# Fitting a nanobody to ribosome-binding factor A

How does a binder grip a surface that mixes greasy side chains with exposed backbone and polar groups? It must cover the former while leaving the latter with hydrogen-bond partners. This site on ribosome-binding factor A from Opitutaceae poses that problem across helices, strands and loops.

Target sequence: MSNRTIRIAELVQRELGTYLHTKYKQEAVAITVAGVEVAPDLKTGKVFFSIFGDDETVAERFRWLLRKRGELRRELAKHIKIKHSPDWVFQMDEAINRGNRVLDLLDDIDRADRDREKETNE

Starting nanobody: QVQLQESGGGLVQAGGSLRLSCAASGNTMSNGSRGWYRQAPGKEREFVAAIDIDGNAAYADSVKGRFTISRDNAKNTVYLQMNSLKPEDTAVYYCASSPERYWGQGTQVTVSS

Here is the predicted structure of the unmutated complex.
Amino acid sequence: MSNRTIRIAELVQRELGTYLHTKYKQEAVAITVAGVEVAPDLKTGKVFFSIFGDDETVAERFRWLLRKRGELRRELAKHIKIKHSPDWVFQMDEAINRGNRVLDLLDDIDRADRDREKETNE
Amino acid sequence: QVQLQESGGGLVQAGGSLRLSCAASGNTMSNGSRGWYRQAPGKEREFVAAIDIDGNAAYADSVKGRFTISRDNAKNTVYLQMNSLKPEDTAVYYCASSPERYWGQGTQVTVSS
Repeated sequence: MSNRTIRIAELVQRELGTYLHTKYKQEAVAITVAGVEVAPDLKTGKVFFSIFGDDETVAERFRWLLRKRGELRRELAKHIKIKHSPDWVFQMDEAINRGNRVLDLLDDIDRADRDREKETNE
Repeated sequence: QVQLQESGGGLVQAGGSLRLSCAASGNTMSNGSRGWYRQAPGKEREFVAAIDIDGNAAYADSVKGRFTISRDNAKNTVYLQMNSLKPEDTAVYYCASSPERYWGQGTQVTVSS
């Protein structure tokens, strides 16, 4: 792990958390950016979210985050001086809640299917 | 590593008030949300309230208007002021720090009719 990827991950975590809570206030109160991982080539990254709430609220808030991904990527690009913005994948941090686990599994299955189709060029 | 310690629970008559505290030690994330959950015997843990670093709060419908979450960042402590308590508020109350896997040991709140 390089110091550069660690610094980028910390910057993303801080800036994304600040942006969500400043712009969205009540809509983001229960949402925390729990961690960020950046690939060494800086082309991909993962943002892990922790969300307080009951199962239905957590699922709905995560779907809300997925709808905001384009905006959030654009905002991060303003603060992170790298040549190309990483392709950010949003994930729940440790799906302990049963409802979260089911929703994360469905999202992971759909993502894995898309990735397989890219690789096989079917 | 984060350690969380709840306090302030006890026995109170319906209509009464209690103030719970959650002190955190160790490194907490500065932009992380803090929260309270509760669990009654034989029931699943349910969300009660959350507060972000700016002091914005969210509440479960069952406690809105009666409970207030607040935080003191200098003391690394989160509070839950519980007013107009009802017997159905009886539970073990757990504080949580983000991510949710950091839980306290819990404090018992018992509301007698």

All structures here are computed, and calculation rather than experiment decides whether binding rises, falls or holds steady. Numbering runs sequentially along each chain, not by an antibody scheme. Each candidate makes substitutions in the template, the best binder so far.

## 1. Could p.Ser33Asn boost the binder's affinity for the target?

No, it is predicted to reduce binding. In CDR1, Ser33 hydrogen-bonds to the backbone of target Val29, bonds through its own backbone to Thr32, and rests against Phe52. The asparagine candidate has no reliable pose. The larger amide may fit poorly in this template, which stays unchanged.

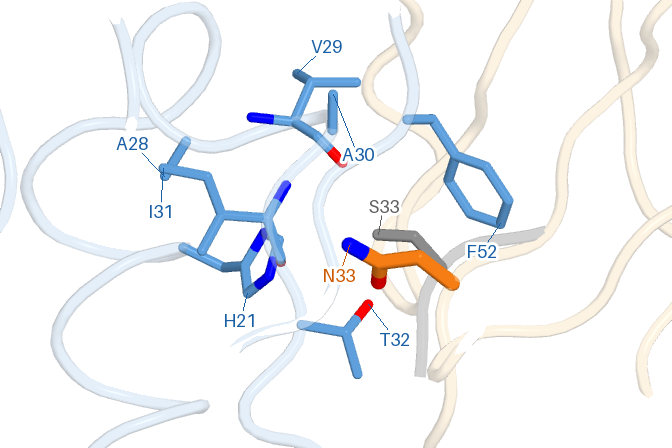
p.Ser33Asn overlaid on the template's pose near target Val29, Thr32 and Phe52, with the old side chain gray, the new one orange and target residues blue. Throughout, dashed lines are the polar contacts of just the one model drawn; the discussion ignores those that don't recur across predictions.

## 2. Would p.Asp52Lys + p.Pro99Val bind more weakly than the template, or more strongly?

Much more weakly, the prediction says. Asp52 in CDR2 hydrogen-bonds to target His21, and Pro99 in CDR3 lies against target Ala34. The candidate finds no convincing placement and is dropped. Reversing a charge or freeing the proline's backbone could each be responsible.

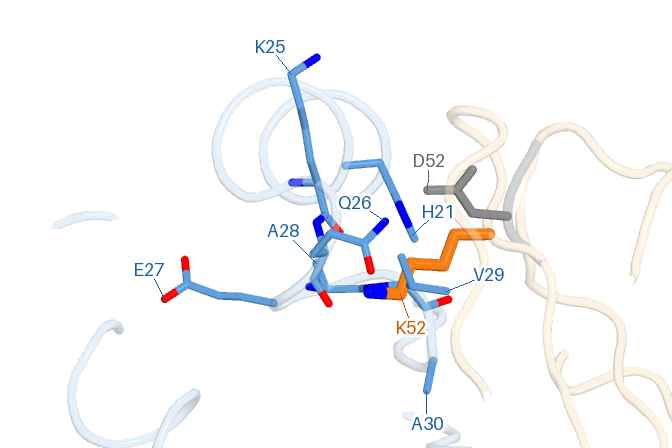
p.Asp52Lys overlaid on the template's pose near target His21 and Lys25.

## 3. Does p.Asp54His strengthen binding?

No, computed binding stays about the same. Asp54 in CDR2 only grazes target His21, whereas histidine packs against it. Binder Ala50 and Asn56 also pick up target Ala30 and Lys25, while binder Arg101 leaves target Glu94. The added contact brings no clear benefit, so the template stands.

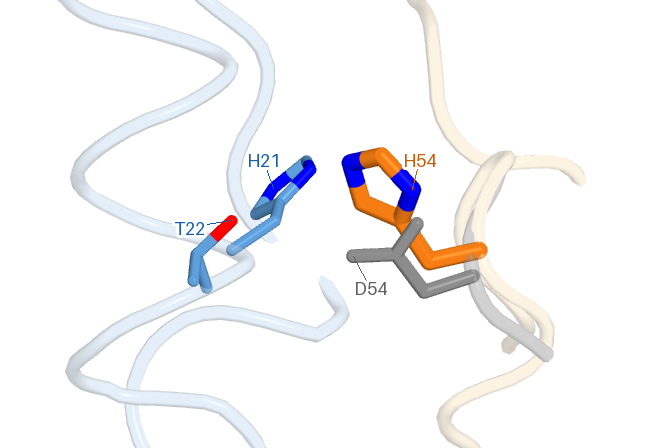
p.Asp54His beside target His21 and Thr22.

## 4. Could p.Ala50Ser + p.Ser97Ala improve affinity?

No, it is predicted to reduce binding greatly. Ala50 in CDR2 sits against target Phe52, which Ser97 in CDR3 just brushes. No dependable pose emerges, and the pair is discarded. A hydroxyl at position 50 may be unwelcome beside the aromatic ring, though neither substitution is tested alone.

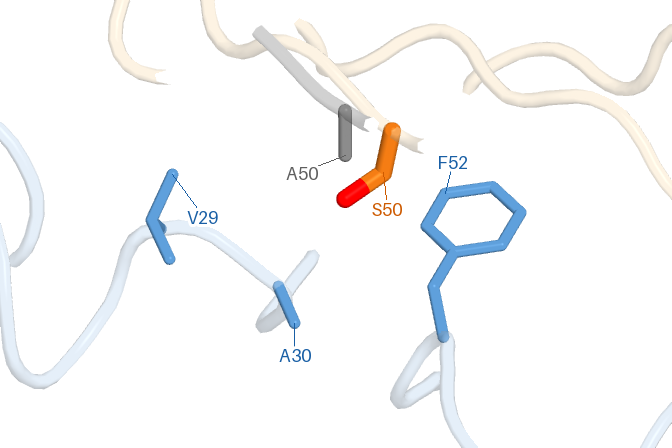
p.Ala50Ser beside target Val29, Ala30 and Phe52.

## 5. Would p.Ala50Ser + p.Ser97Pro weaken or strengthen the template's grip?

It is expected to weaken it sharply. The same binder positions beside target Phe52 change, now with a rigid proline at 97, and again the pose is uncertain and the candidate is dropped. The shared serine at 50 is a natural suspect, but both candidates also remove Ser97.

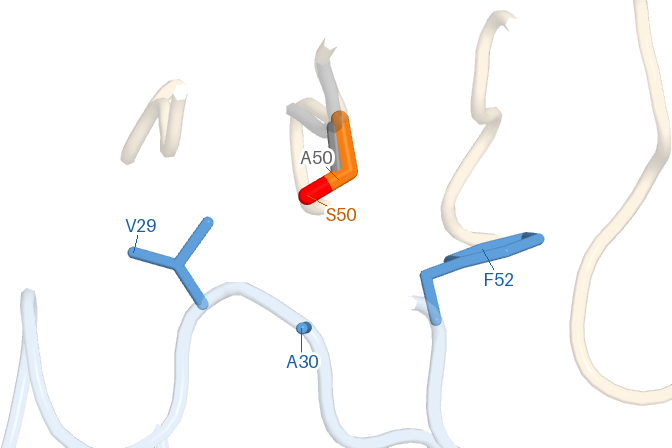
p.Ala50Ser overlaid on the template's pose near target Ala30 and Phe52.

## 6. Does p.Arg101Gly make binding stronger?

No, predicted binding barely moves. Arg101 in CDR3 forms a salt bridge with target Asp93 and leans on Glu94; glycine only skims Ala95 and Ile96. The salt bridge therefore seems dispensable, perhaps because water competes for both charges. The template keeps its arginine.

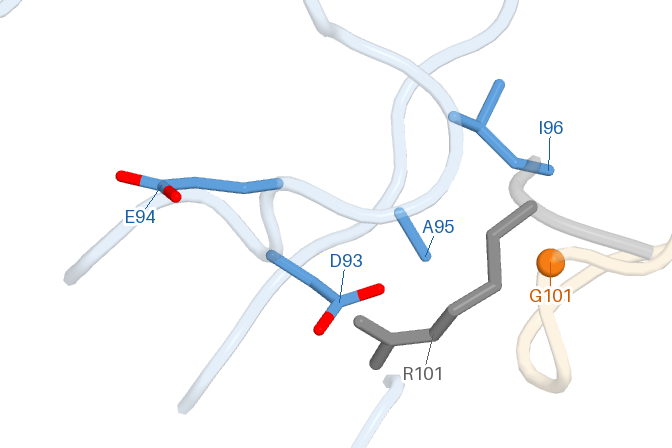
p.Arg101Gly near target Asp93, Glu94, Ala95 and Ile96.

## 7. Could p.Ile53Pro raise affinity for the target?

Yes, it is predicted to boost binding. Ile53 in CDR2 makes no lasting target contact, but proline settles against His21 on a target helix. Its ring may both supply a packing surface and stiffen the loop. Although binder Arg101 loses touch with target Glu94, this candidate becomes the template.

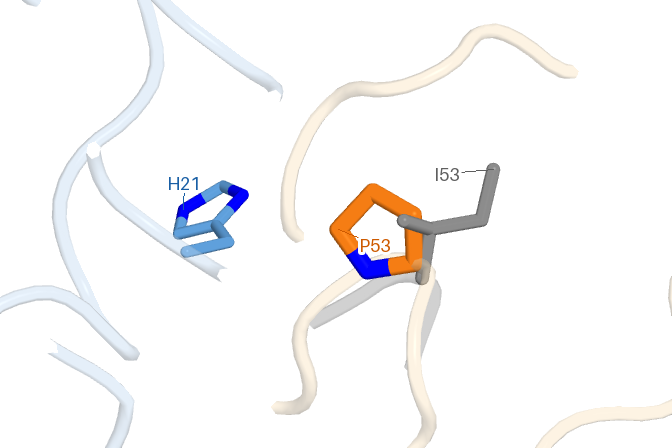
p.Ile53Pro beside target His21.

## 8. Would p.Ala50Val + p.Ser98Gly bind more weakly or more strongly?

Far more strongly, according to the model. Binder Ala50 touches target Phe52, while valine also reaches Ala30, plausibly filling a nonpolar gap. In CDR3, Ser98 gives up packing on target Thr32 and a hydrogen bond to target Ser50; glycine merely grazes Ser50 and Phe52, but may let the loop relax. Binder Ala58 also leaves target Val29. The substitutions share the credit and both enter the template.

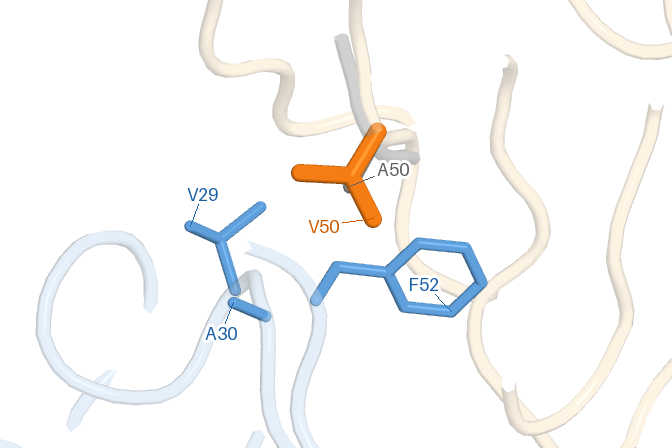
p.Ala50Val beside target Val29, Ala30 and Phe52.

## 9. Does p.Val50Phe + p.Asn56Phe tighten binding?

No, predicted binding gets much weaker. Phe50 adds target Val29 to valine's contacts, and Phe56 in CDR2 packs on Val29 as asparagine did. However, binder Ser33 loses its hydrogen bonds to target Val29 and Thr32, and binder Asp52 leaves His21. The bulky rings may wedge the surfaces apart, and neither is kept.

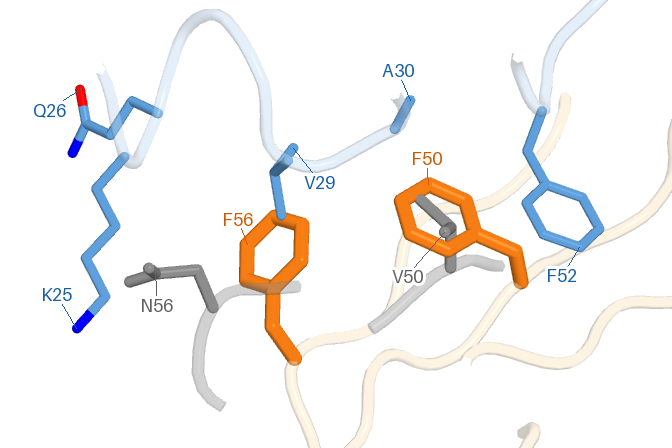
p.Val50Phe + p.Asn56Phe near target Lys25, Val29, Ala30 and Phe52.

## 10. Could p.Ser33Tyr + p.Pro53Ser increase affinity?

No, a large drop is expected. The pair replaces both the serine bonded to target Val29 and Thr32 and the proline resting on His21. No trustworthy pose results, so the template stays. Tyrosine may crowd the interface, and serine may undo proline's benefit.

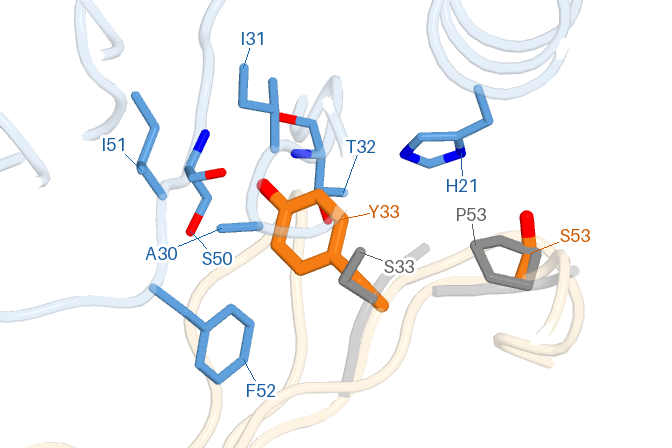
p.Ser33Tyr + p.Pro53Ser overlaid on the template's pose near target His21, Thr32 and Phe52.

## 11. Would p.Ser33Asn + p.Glu100Phe bind more weakly than the template, or more strongly?

Probably neither; the two are predicted to be roughly equal. Asn33 keeps serine's target partners and adds a hydrogen bond to the Ile31 backbone. In CDR3, Glu100 hydrogen-bonds to target Ser50, touches Asp93 and Glu94, and forms a salt bridge with Arg98; phenylalanine instead packs on Ser50, Ile51, Phe52 and Ile96. Asparagine can thus fit at 33, perhaps helped by the newer template or by Phe100. The pair is not adopted.

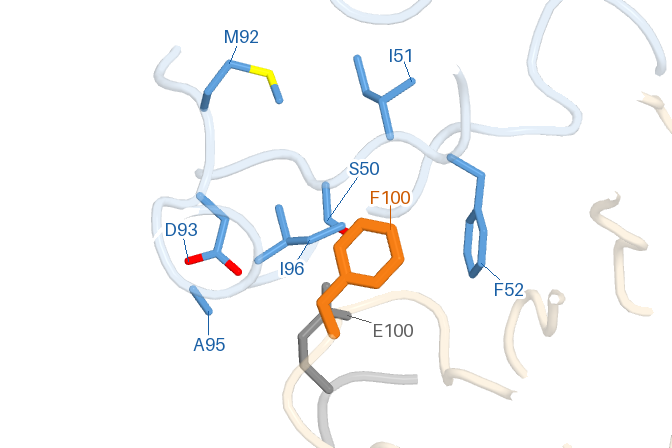
p.Glu100Phe beside target Ser50, Ile51, Phe52 and Ile96.

## 12. Does p.Asp54Gln + p.Pro99Thr strengthen the interaction?

Yes, it strengthens computed binding. Gln54 packs on target His21, which aspartate hardly reached. Pro99, now lying on target Ile51 and Phe52, gives way to a threonine that lightly touches Thr32, Val33, Ala34 and Ile96. Binder Gly98 gains a backbone hydrogen bond to target Ser50. Histidine at 54 also reached His21 without benefit, so a rearranged CDR3 may matter, but the effects cannot be separated. Both substitutions join the template.

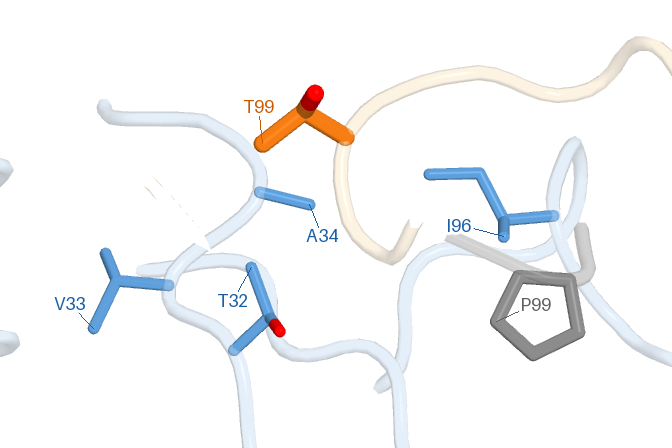
p.Pro99Thr near target Thr32, Val33, Ala34 and Ile96, with the old binder overlaid on the new pose.

## 13. Could p.Val50Ile + p.Ala96Pro enhance affinity?

No, it is expected to lower binding. Ile50 meets target Val29, Ala30 and Phe52 just as valine now does, and Pro96 in CDR3 touches Phe52 like the alanine it replaces. Binder Ser33 loses its packing on that ring. Extra bulk or backbone strain might be responsible, though the contacts explain little. The template is retained.

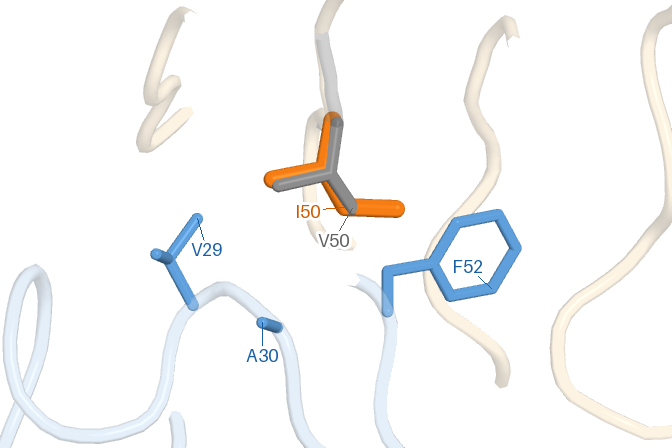
p.Val50Ile beside target Val29, Ala30 and Phe52.

## 14. Would p.Gly35Glu + p.Asn56Asp loosen or tighten binding?

Loosen it greatly, the model predicts. Gly35 in CDR1 lies at the edge of target Phe52, while Asn56 hydrogen-bonds to the His21 backbone and packs on Lys25 and Val29. The candidate lacks a credible pose and is set aside. Glutamate may force a charge against the ring, and aspartate lacks asparagine's side-chain hydrogen-bond donor.

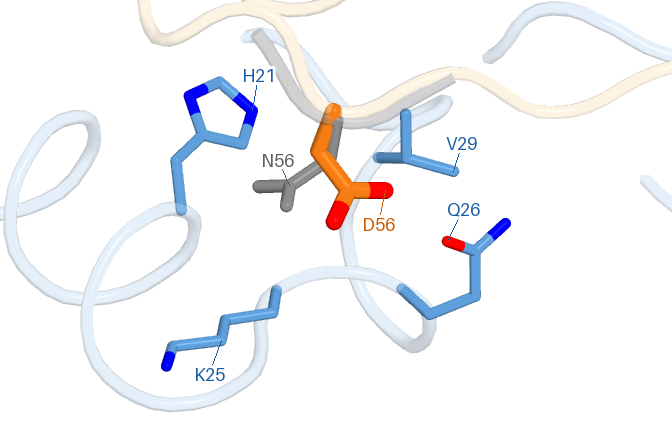
p.Asn56Asp overlaid on the template's pose near target His21, Lys25 and Val29.

## 15. Does p.Glu100Gln improve binding?

No, modelled binding stays about level. In this template, Glu100 scarcely touches target Ile96 and Arg98. Glutamine hydrogen-bonds to target Ser50 and the Ile51 backbone, packs on Phe52, and bonds through its backbone to target Asn100. Binder Gly98 and Thr99 gain contacts too, while Arg101 leaves target Ala95. Why this richer network brings no gain is unclear, and glutamate stays.

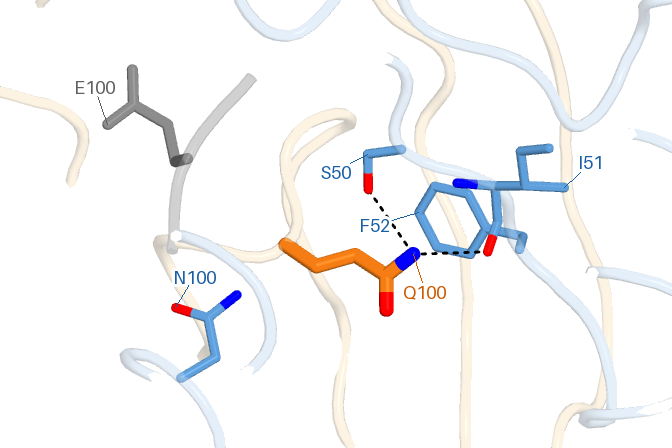
p.Glu100Gln near target Ser50, Ile51, Phe52 and Asn100, with the old binder overlaid on the new pose.

## 16. Could p.Ser33Leu + p.Ala58Ile boost affinity?

No, predicted binding falls steeply. Leu33 packs on target Ala30, Ile31 and Phe52 but forfeits serine's hydrogen bonds. Ile58 in CDR2 presses on target Val29, which alanine only brushed. Binder Val50 loses target Ala30, Asp52 and Pro53 lose His21, and binder Glu44 nears the like-charged target Asp55. The added bulk seems to shift the whole binder, and the pair is dropped.

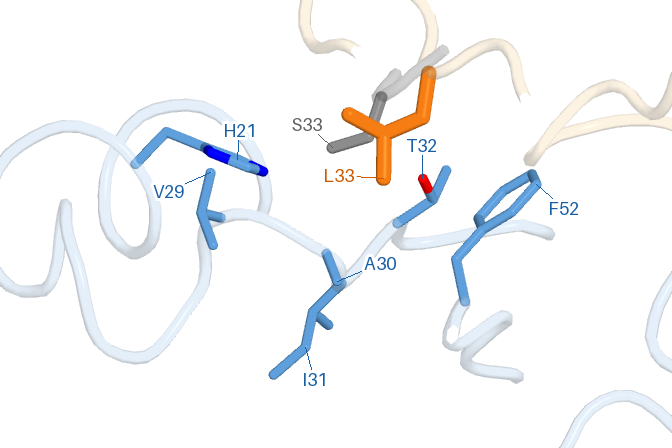
p.Ser33Leu beside target Val29, Ala30, Ile31, Thr32 and Phe52.

## What does this target want from a binder?

The best design is candidate 12, carrying p.Ala50Val + p.Ile53Pro + p.Asp54Gln + p.Ser98Gly + p.Pro99Thr. It has a confidently modelled interface and is predicted to bind far better than the starting nanobody.

Final sequence: QVQLQESGGGLVQAGGSLRLSCAASGNTMSNGSRGWYRQAPGKEREFVAVIDPQGNAAYADSVKGRFTISRDNAKNTVYLQMNSLKPEDTAVYYCASGTERYWGQGTQVTVSS

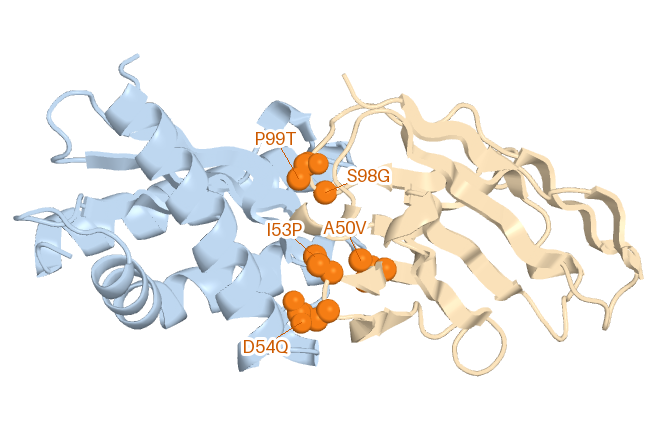
The whole final complex, with the target pale blue, the binder pale orange and side chains that differ from the start as orange spheres.

The predictions favor a snug nonpolar cover for target Phe52, provided by binder Val50, Ala96 and framework residues Tyr37 and Phe47. Position 50 appears to suit a modest branched side chain that also reaches target Val29 and Ala30. Position 33 favors a small polar residue, preferably serine, that preserves hydrogen bonds to Val29 and Thr32.

Around target His21, the favored CDR2 offers Asp52, Pro53, Gln54 and the hydrogen-bonding amide of Asn56, with proline's benefit the only one shown in isolation. In CDR3, Gly98 and Thr99 accompany a backbone bond to target Ser50, while positions 100 and 101 appear tolerant.

The predictions discourage large hydrophobic residues at 33, serine or anything bigger than valine at 50, and new charges at 35, 52 or 56, although all these warnings come from paired substitutions. Extra contacts alone are no promise of better predicted binding.